The target is the protein-tyrosine-phosphatase MKP1 of Arabidopsis thaliana.

Target sequence: ECSKVADHIYVGGDAVAKDKSILKNNGITHILNCVGFICPEYFKSDFCYRSLWLQDSPSEDITSILYDVFDYFEDVREQSGRIFVHCCQGVSRSTSLVIAYLMWREGQSFDDAFQYVKSARGIADPNMGFACQLLQCQKRVHA

Starting antibody Fv: VH: EVQLVESGGGLVQPGRSLRLSCTASGFTFSRAWMDWVRQAPGKGLEWVAEIRSSKDSYATYYAESVKGRFTISRDDSKSIVYLQMNSLRTEDTALYYCARLYYNEWYMDVWGKGTTVTVSS VL: DIQMTQSPSSVSASVGDRVTITCRASQSVSSYLNWYQQKPGKAPKLLIYYASNLQSGVPSRFSGSGSGTDFTLTISSLQPEDFASYFCQQGYSTPLTFGGGTKVEME

Here is the predicted structure of the unmutated complex.
Amino acid sequence: ECSKVADHIYVGGDAVAKDKSILKNNGITHILNCVGFICPEYFKSDFCYRSLWLQDSPSEDITSILYDVFDYFEDVREQSGRIFVHCCQGVSRSTSLVIAYLMWREGQSFDDAFQYVKSARGIADPNMGFACQLLQCQKRVHA
Amino acid sequence: EVQLVESGGGLVQPGRSLRLSCTASGFTFSRAWMDWVRQAPGKGLEWVAEIRSSKDSYATYYAESVKGRFTISRDDSKSIVYLQMNSLRTEDTALYYCARLYYNEWYMDVWGKGTTVTVSS
Amino acid sequence: DIQMTQSPSSVSASVGDRVTITCRASQSVSSYLNWYQQKPGKAPKLLIYYASNLQSGVPSRFSGSGSGTDFTLTISSLQPEDFASYFCQQGYSTPLTFGGGTKVEME
């Protein structure tokens, strides 16, 4: 249930987020908690946490935070860390951020990045609003 | 040359306060996690406190034995980490080391020479 | 908290001897186990990190092994400058905890 979706990026749900042995055995150093008001930072002193407060709603604006998230993913990669990105079930919010990162970092289209993430995590399914937002910002992140 | 230099130790009475400083040089201090570790006379090492970088919102963590009494802080413009020690007890008597923590494998790769705190009536 | 037990507490050895120090954790720490050397009046110095990786500048006569709960530091041929205390430290869970130390004394 902890899916490796890039060399330094892992995705999962709350069940993985509260299991220290799974996180440590995968070498996780950083945790991006997409649902900070729902899920607490279960192991505050054992990992480097950053929390976001995203609703799984088509009206939730994710584009405003993308470059901050990209900078964070890059900082972790440059320091040879591994980041675990989670929401409640690891389906929409967390996978949407990783899809956006692959679009930006690898120059992939939304469809290609989504297929890549879905091949690693079969339940990945961004909500319609997130998908539309990522399609709309594709030219900007490819610039 | 990477260096950590502690200062501010001394002899104090129980119940009093003391502030330790650790001056860092030779590395990008603002990105580093910084820890205090102490060693009581004739005893082993005990982790005391940690302060993380600005990217981690300067989060702080403490050993249970010092929680509520000690406060770790940092000034990135001066490359200094501080340990404010309030309500000192005789069991706080130790050599206090400042160390840089590498968080990927959780080891301390740079240590200062330490500063001695003696709490005695 | 994870208890770290070192053995032996001290060892007398001669230059050229092979010295082995063990460290046992009260629960699995995976490979998050580090070794430090501390000479009298000096700060600890990192030797080995993540069970078996040699820190830059540390002589190759030092090696570390183990995973889970049982770990070993080995000095293959003791040198005069290796007379010191050695500490293990787990990095798996906070609070970070150290073993009680092993003093290596010249016989």
């Amino acid at each position: 249930e902890c899916s490796k979706v890039a060399d330094h990026i892992y995705v999962g749900g709350d069940a993985v987020a509260k299991d220290k042995s799974i996180l440590k055995n995968n070498g996780i150093t950083h945790i991006l908690n997409c649902v900070g008001f729902i899920c607490p930072e279960y192991f505050k002193s054992d990992f480097c946490y950053r929390s976001l407060w995203l609703q799984d709603s088509p009206s939730e604006d994710i584009t405003s935070i993308l470059y901050d998230v990209f900078d964070y993913f890059e900082d972790v990669r440059e320091q040879s860390g591994r980041i675990f990105v989670h929401c409640c079930q690891g389906v929409s919010r967390s996978t949407s951020l990783v899809i956006a990162y692959l679009m930006w970092r690898e120059g992939q289209s939304f469809d290609d990045a989504f297929q890549y993430v879905k091949s690693a995590r079969g339940i990945a399914d961004p909500n319609m609003g997130f998908a539309c937002q990522l399609l709309q910002c594709q030219k900007r992140v490819h610039a | 040359e990477v260096q950590l230099v502690e200062s501010g130790g001394g002899l104090v009475q129980p119940g009093r306060s003391l502030r330790l400083s650790c001056t860092a040089s030779g590395f990008t201090f603002s990105r580093a996690w910084m820890d205090w570790v102490r060693q009581a006379p004739g005893k082993g090492l005990e982790w005391v406190a940690e302060i993380r970088s600005s990217k981690d919102s300067y989060a702080t963590y403490y050993a249970e034995s010092v929680k509520g009494r000690f406060t770790i802080s940092r000034d990135d413009s001066k490359s200094i980490v501080y340990l404010q020690m309030n309500s000192l007890r005789t069991e706080d008597t130790a050599l206090y080391y400042c160390a840089r923590l590498y968080y990927n494998e959780w080891y301390m790769d740079v240590w200062g020479k330490g500063t001695t705190v003696t709490v005695s009536s | 908290d994870i208890q770290m037990t070192q053995s032996p507490s001290s060892v007398s050895a001669s230059v050229g001897d092979r010295v082995t120090i063990t460290c046992r954790a009260s629960q699995s720490v995976s490979s998050y186990l580090n070794w430090y050397q501390q000479k009298p009046g000096k700060a600890p110095k990192l030797l080995i990190y993540y069970a078996s990786n040699l820190q830059s500048g540390v002589p190759s006569r030092f090696s570390g092994s183990g995973s889970g709960t049982d770990f070993t530091l080995t000095i293959s041929s003791l040198q005069p400058e290796d007379f010191a205390s050695y500490f293990c430290q787990q990095g798996y869970s906070t609070p970070l905890t150290f073993g009680g130390g092993t003093k290596v004394e010249m016989e």

All structures and binding effects described here, however plausible, are computed rather than measured.

The first mutant carries H:D56E and H:Y102F (H: and L: mark the sequentially numbered heavy and light chains; target residues have no prefix). In the parent, meaning the best design so far, H:Asp56 rests against Cys48 and H:Tyr102 grazes Gln79. Computed binding is essentially unchanged, and neither mutation is kept. Glutamate preserves the Cys48 contact, while phenylalanine loses touch with Gln79, suggesting that the tyrosine hydroxyl contributes little.

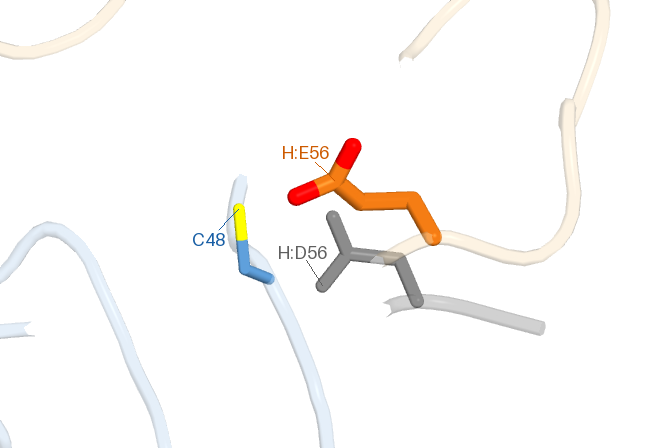
H:D56E beside Cys48, with the old side chain gray, the new one orange and the target residue blue. Here and below, any dashes link polar atoms that lie close in one sampled model; some don't hold up in repeat predictions, and the text doesn't count them.

H:Y102F is next paired with L:S30N, at a serine that brushes Asn25. The complex is predicted to be about as stable as before, so the parent stays. Asparagine reaches Ser21, Lys24 and Asn25, apparently too lightly to matter.

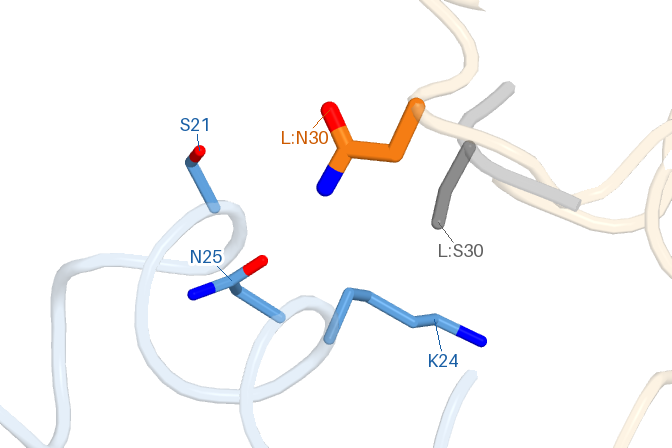
L:S30N with Ser21, Lys24 and Asn25.

L:Y92E and L:S93E alter CDR-L3, where L:Tyr92 lies against Lys20 and Lys24, its backbone hydrogen-bonded to the latter, and L:Ser93 hydrogen-bonds to Lys20. Computed binding drops sharply, and the pair is discarded. The antibody can no longer be placed reliably. Although acids might seem natural partners for lysines, they probably cannot replace an aromatic ring lying along the lysines' hydrocarbon stems.

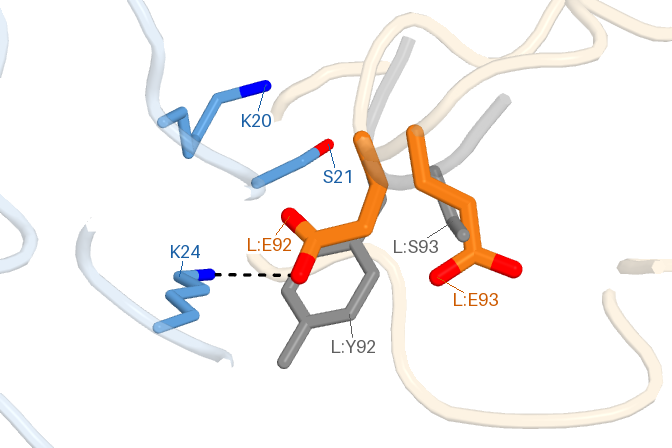
L:Y92E and L:S93E near Lys20, Ser21 and Lys24, with the old binder laid onto the new pose.

Another mutant combines H:Y102F, at the fringe of Gln79, with L:V29I and L:S31N, at positions lacking stable target contacts. Computed binding holds level, and the parent remains. New polar links to Glu78 and His30 may offset lost packing at Cys48, Thr29 and Ser45, all involving unmutated antibody residues.

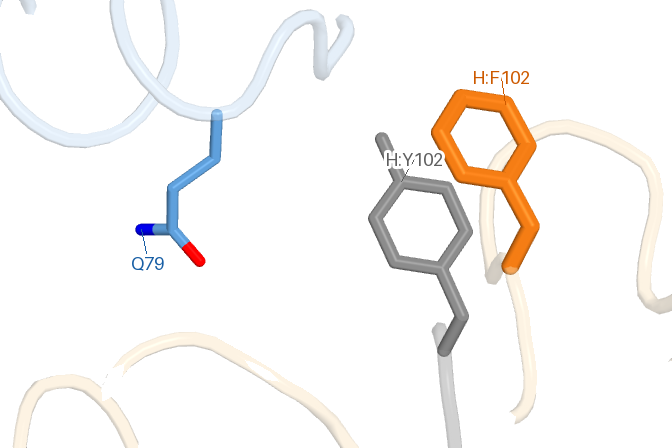
H:Y102F beside Gln79.

H:W106N replaces a tryptophan lying against Asp46, and L:G91D a glycine that skims Lys24. Together they are predicted to destabilize the complex severely and are dropped. No dependable pose emerges. Losing the broad indole surface, or inserting a charged side chain where there was none, could each be responsible.

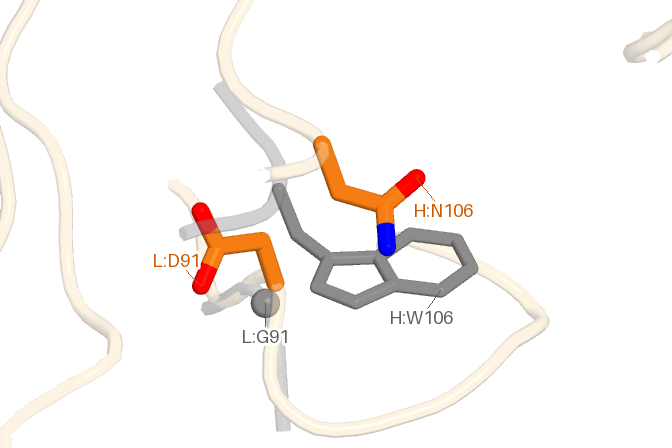
H:W106N and L:G91D, with the old binder laid onto the new pose.

H:A32S and H:S53N, at positions without lasting target contacts, now accompany H:Y102F near Gln79. Computed binding goes up, and this mutant becomes the parent. None of the new side chains steadily engages MKP1, so the contacts do not explain the gain.

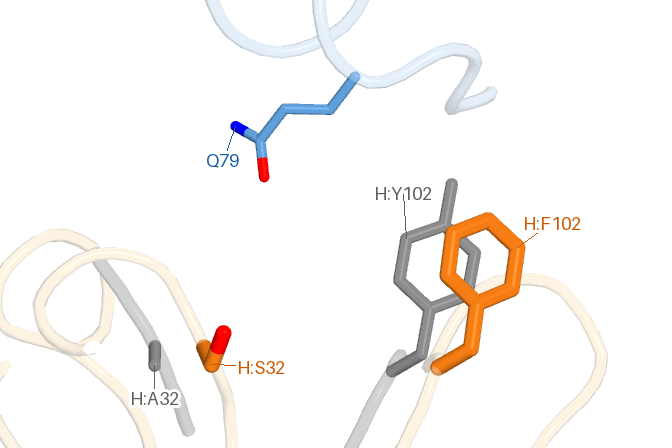
H:Y102F and H:A32S, shown with Gln79.

H:D56E, at the Cys48 contact, is combined with L:G91A, at the glycine bordering Lys24. The prediction is a much less stable complex, and the parent stands. The pose is uncertain, but H:D56E was tolerated earlier, so suspicion falls on alanine. Position L:91 may need glycine's small size or backbone freedom, which would also fit the aspartate result.

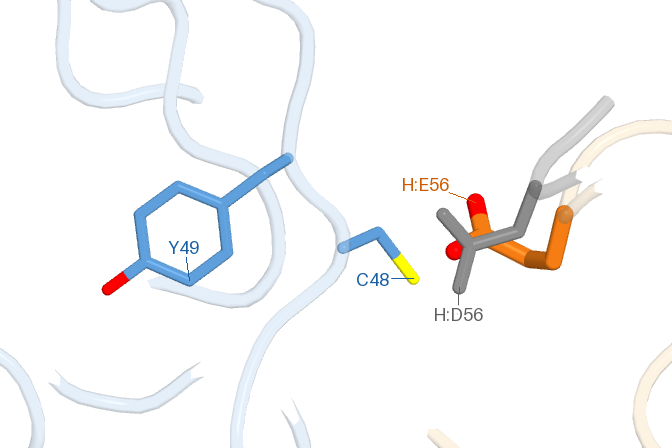
H:D56E with Cys48 and Tyr49.

H:E105D shortens a CDR-H3 residue that has no regular partner on the target. Computed binding falls steeply, and glutamate is retained. Aspartate has no partner either, leaving the loss unexplained by contacts; the longer side chain may support the loop's shape.

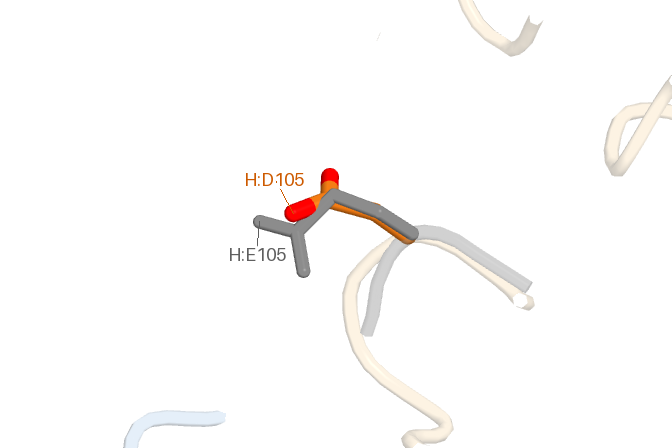
The site of H:E105D.

H:R31G, H:D56Y and H:A59Y come together, and of the old residues only H:Asp56 consistently touches the target, at Cys48. The set is predicted to destabilize the complex greatly and is not kept. Without a trustworthy pose, crowding by either new ring is only a possibility.

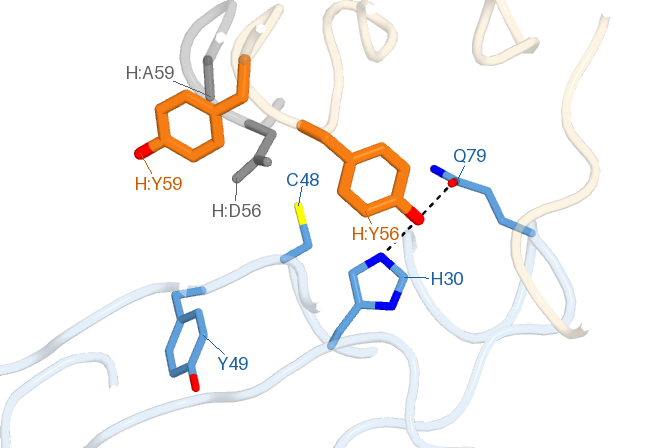
H:D56Y and H:A59Y with His30, Cys48, Tyr49 and Gln79.

The same parent receives H:R31G, H:D56E and H:A59Y, again changing the neighbor of Cys48. Computed binding rises, and all three mutations are carried forward. H:Glu56 stays against Cys48, H:Tyr59 settles against Lys44, and H:Tyr103 shifts its packing from Thr29 to Cys48. Only H:56 differs from the preceding mutant, so tyrosine there accounts for that loss, probably through its bulk. The present gain may come from the ring at Lys44, though that mutation is not isolated.

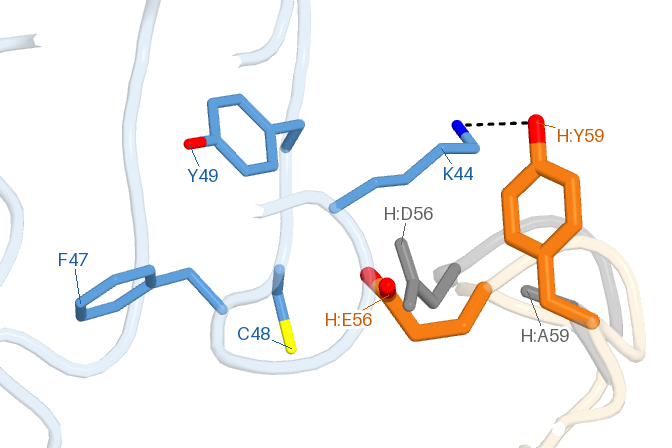
H:D56E and H:A59Y with Lys44, Phe47, Cys48 and Tyr49.

H:S54K and H:S57D place opposite charges at CDR-H2 serines that make no persistent contact. Predicted stability hardly moves, and the parent is kept. Neither new residue engages MKP1, so both charges may simply remain in water.

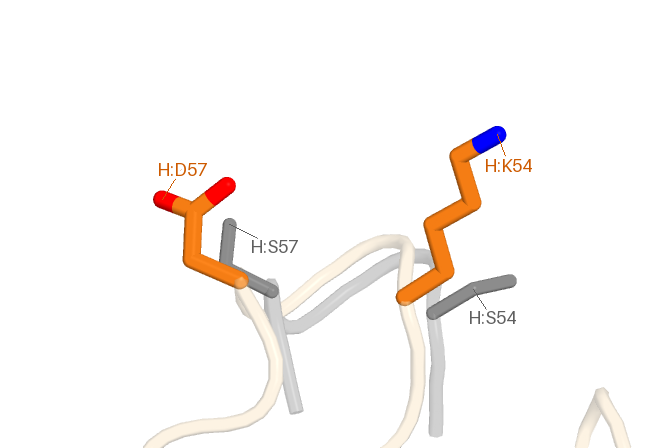
The sites of H:S54K and H:S57D.

H:S54K is then made alone, at the same unengaged serine. Computed binding stays about the same, as does the parent. The lysine finds no target partner, consistent with a tolerant position.

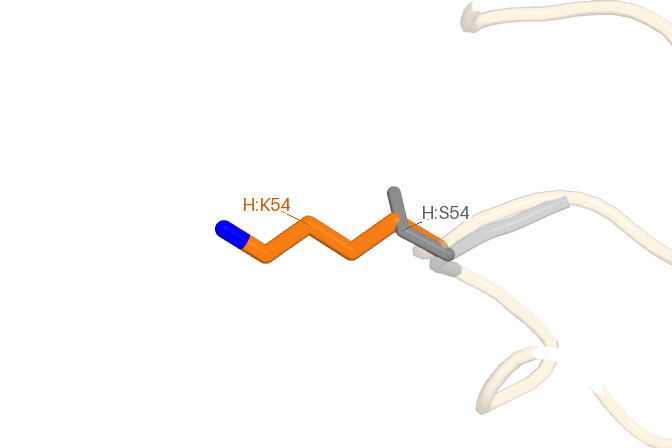
The site of H:S54K.

H:W33T, H:K55N and L:S30Y replace, respectively, an indole against Cys48, a salt bridge to Asp75 and a hydrogen bond to Asn25. Computed binding goes far down, and the mutant is set aside. Its placement is unreliable. Lost packing, lost charge pairing and added bulk near Asn25 are all plausible causes that cannot be separated here.

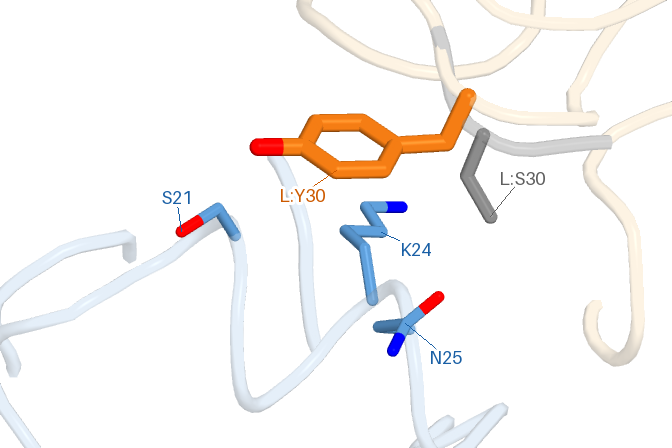
L:S30Y with Ser21, Lys24 and Asn25.

H:G31Y adds a ring at a position without steady contact, while H:Y59A removes the ring against Lys44. The exchange is predicted to destabilize the complex strongly and is rejected. Neither new residue holds on to the target. Lost Lys44 packing probably contributes, but earlier parents managed with H:Ala59, so H:Tyr31 may carry its own cost.

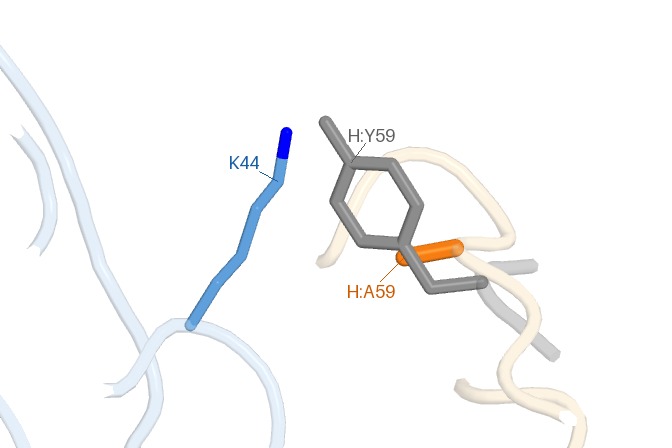
H:Y59A beside Lys44.

The next mutant contains H:S54K, H:S57Y, H:N104H and L:Y50D. Among the old residues, only H:Asn104 is engaged, touching Thr29 and hydrogen-bonding to the backbone of Gln79 and Ser80. Computed binding goes up slightly, making this the parent. H:Tyr57 hydrogen-bonds to Arg50, and H:Tyr103 regains Thr29. H:His104 keeps the Thr29 and Gln79 interactions but trades the Ser80 bond for packing. The longer reach of tyrosine and the flat imidazole may both help, although credit belongs to the set.

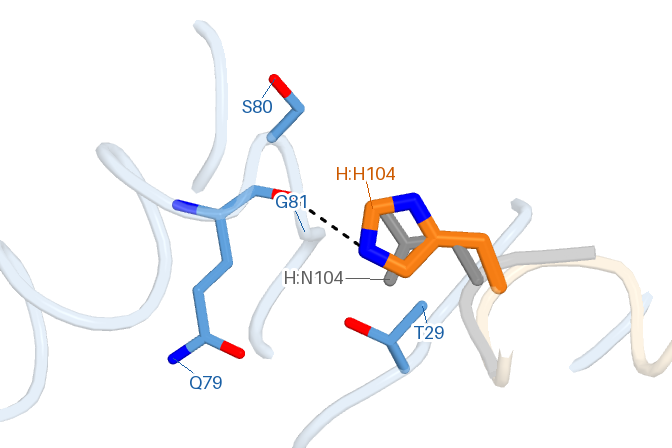
H:N104H with Thr29, Gln79, Ser80 and Gly81.

L:D50Y restores a tyrosine and L:L96F enlarges a leucine, both at positions without regular target contact. The pair is predicted to destabilize the complex and is not adopted. Neither ring gains a partner on MKP1, so contacts offer no explanation.

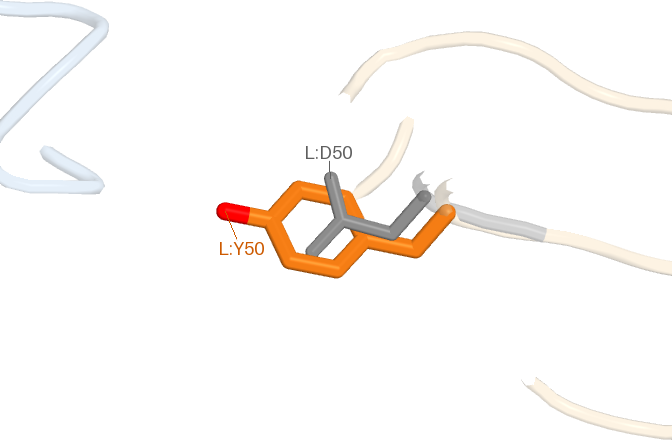
The site of L:D50Y.

L:D50Y is also tried with H:F102H, again replacing residues that do not steadily touch the target. Computed binding goes down, leaving the parent in place. The new residues remain unengaged, but H:Tyr103 loses Thr29, and packing on Lys44 passes from H:Tyr59 to H:Tyr61. The cost may therefore be indirect, through a shift in how the loops sit.

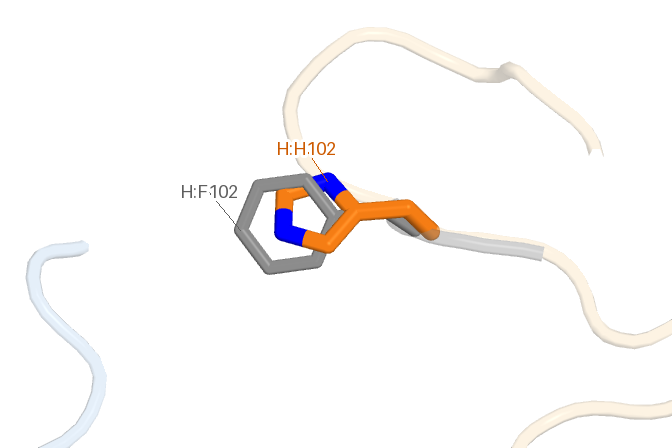
The site of H:F102H.

H:Y61W and H:E64D in the framework are joined by L:S30T. H:Tyr61 lies against Ser45, H:Glu64 has no stable contact, and L:Ser30 hydrogen-bonds to Asn25. The combination is predicted to stabilize the complex and becomes the parent. H:Trp61 spans Lys44 and Ser45, while H:Asp64 stays unengaged. L:Thr30 exchanges the hydrogen bond for packing against Ser21 and Asn25, and L:Tyr92 also meets Ser21. The larger ring and added methyl group plausibly improve the fit at separate patches, though neither is tested alone.

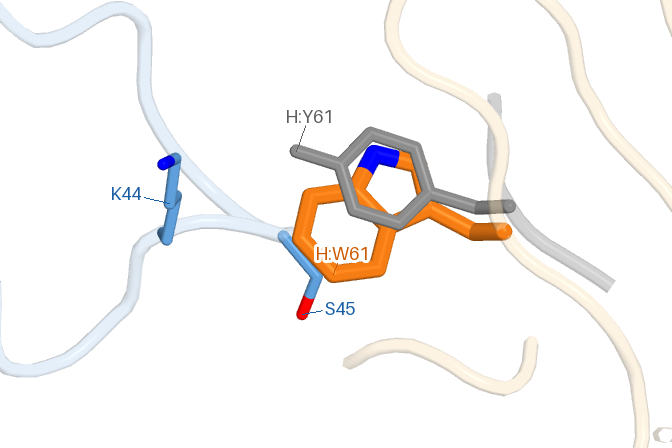
H:Y61W with Lys44 and Ser45.

H:M108F, L:S28D and L:D50Y all replace residues lacking persistent target contacts. Computed binding is little changed, and the mutations are left out. Only L:Tyr50 reaches the target, brushing Lys24. This cautions against blaming L:D50Y alone for the earlier losses.

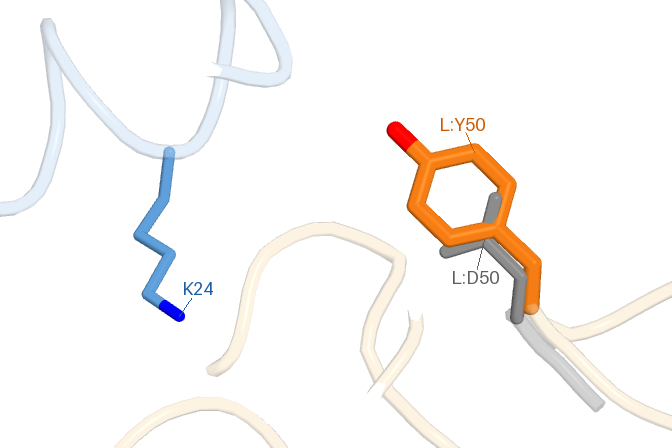
L:D50Y beside Lys24.

The best design overall carries H:R31G, H:A32S, H:S53N, H:S54K, H:D56E, H:S57Y, H:A59Y, H:Y61W, H:E64D, H:Y102F, H:N104H, L:S30T and L:Y50D. Its computed binding is far above that of the start, and its interface is modelled with confidence.

Final sequence: VH: EVQLVESGGGLVQPGRSLRLSCTASGFTFSGSWMDWVRQAPGKGLEWVAEIRNKKEYYYTWYADSVKGRFTISRDDSKSIVYLQMNSLRTEDTALYYCARLFYHEWYMDVWGKGTTVTVSS VL: DIQMTQSPSSVSASVGDRVTITCRASQSVTSYLNWYQQKPGKAPKLLIYDASNLQSGVPSRFSGSGSGTDFTLTISSLQPEDFASYFCQQGYSTPLTFGGGTKVEME

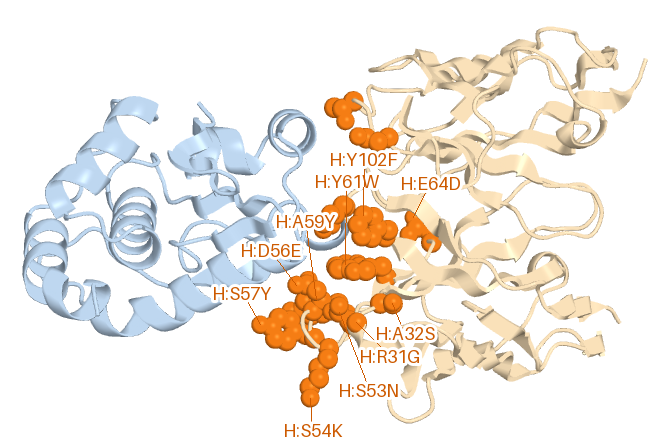
The whole final complex, with MKP1 pale blue, the antibody pale orange and side chains that differ from the start as orange spheres.

The predictions favor a binder that covers MKP1's polar surface with aromatic rings. Along the stretch from Lys44 to Arg50, these are H:Tyr59 and H:Trp61 at Lys44, H:Trp106 at Asp46, H:Trp33 at Cys48 and H:Tyr57 hydrogen-bonded to Arg50. Polar partners complete that patch: H:Arg52 bonds to the target backbone, L:Thr94 to Ser45 and Asp46, and an acidic residue at H:56 sits against Cys48.

Nearby, the favored design pairs H:Lys55 with Asp75 and sets hydrogen-bonding rings, H:Tyr103 and H:His104, around Thr29 and Gln79. The helix from Lys20 to Asn25 is met by aromatic L:Tyr32 and L:Tyr92, with small hydroxyl-bearing residues at L:30 and L:93.

The predictions disfavor tyrosine at H:56 and shortening H:Glu105, even though the latter has no steady target contact. Less certainly, because the mutations come in groups, they disfavor acids at L:92 and L:93, a side chain at L:91, and small replacements for the interface rings or H:Lys55.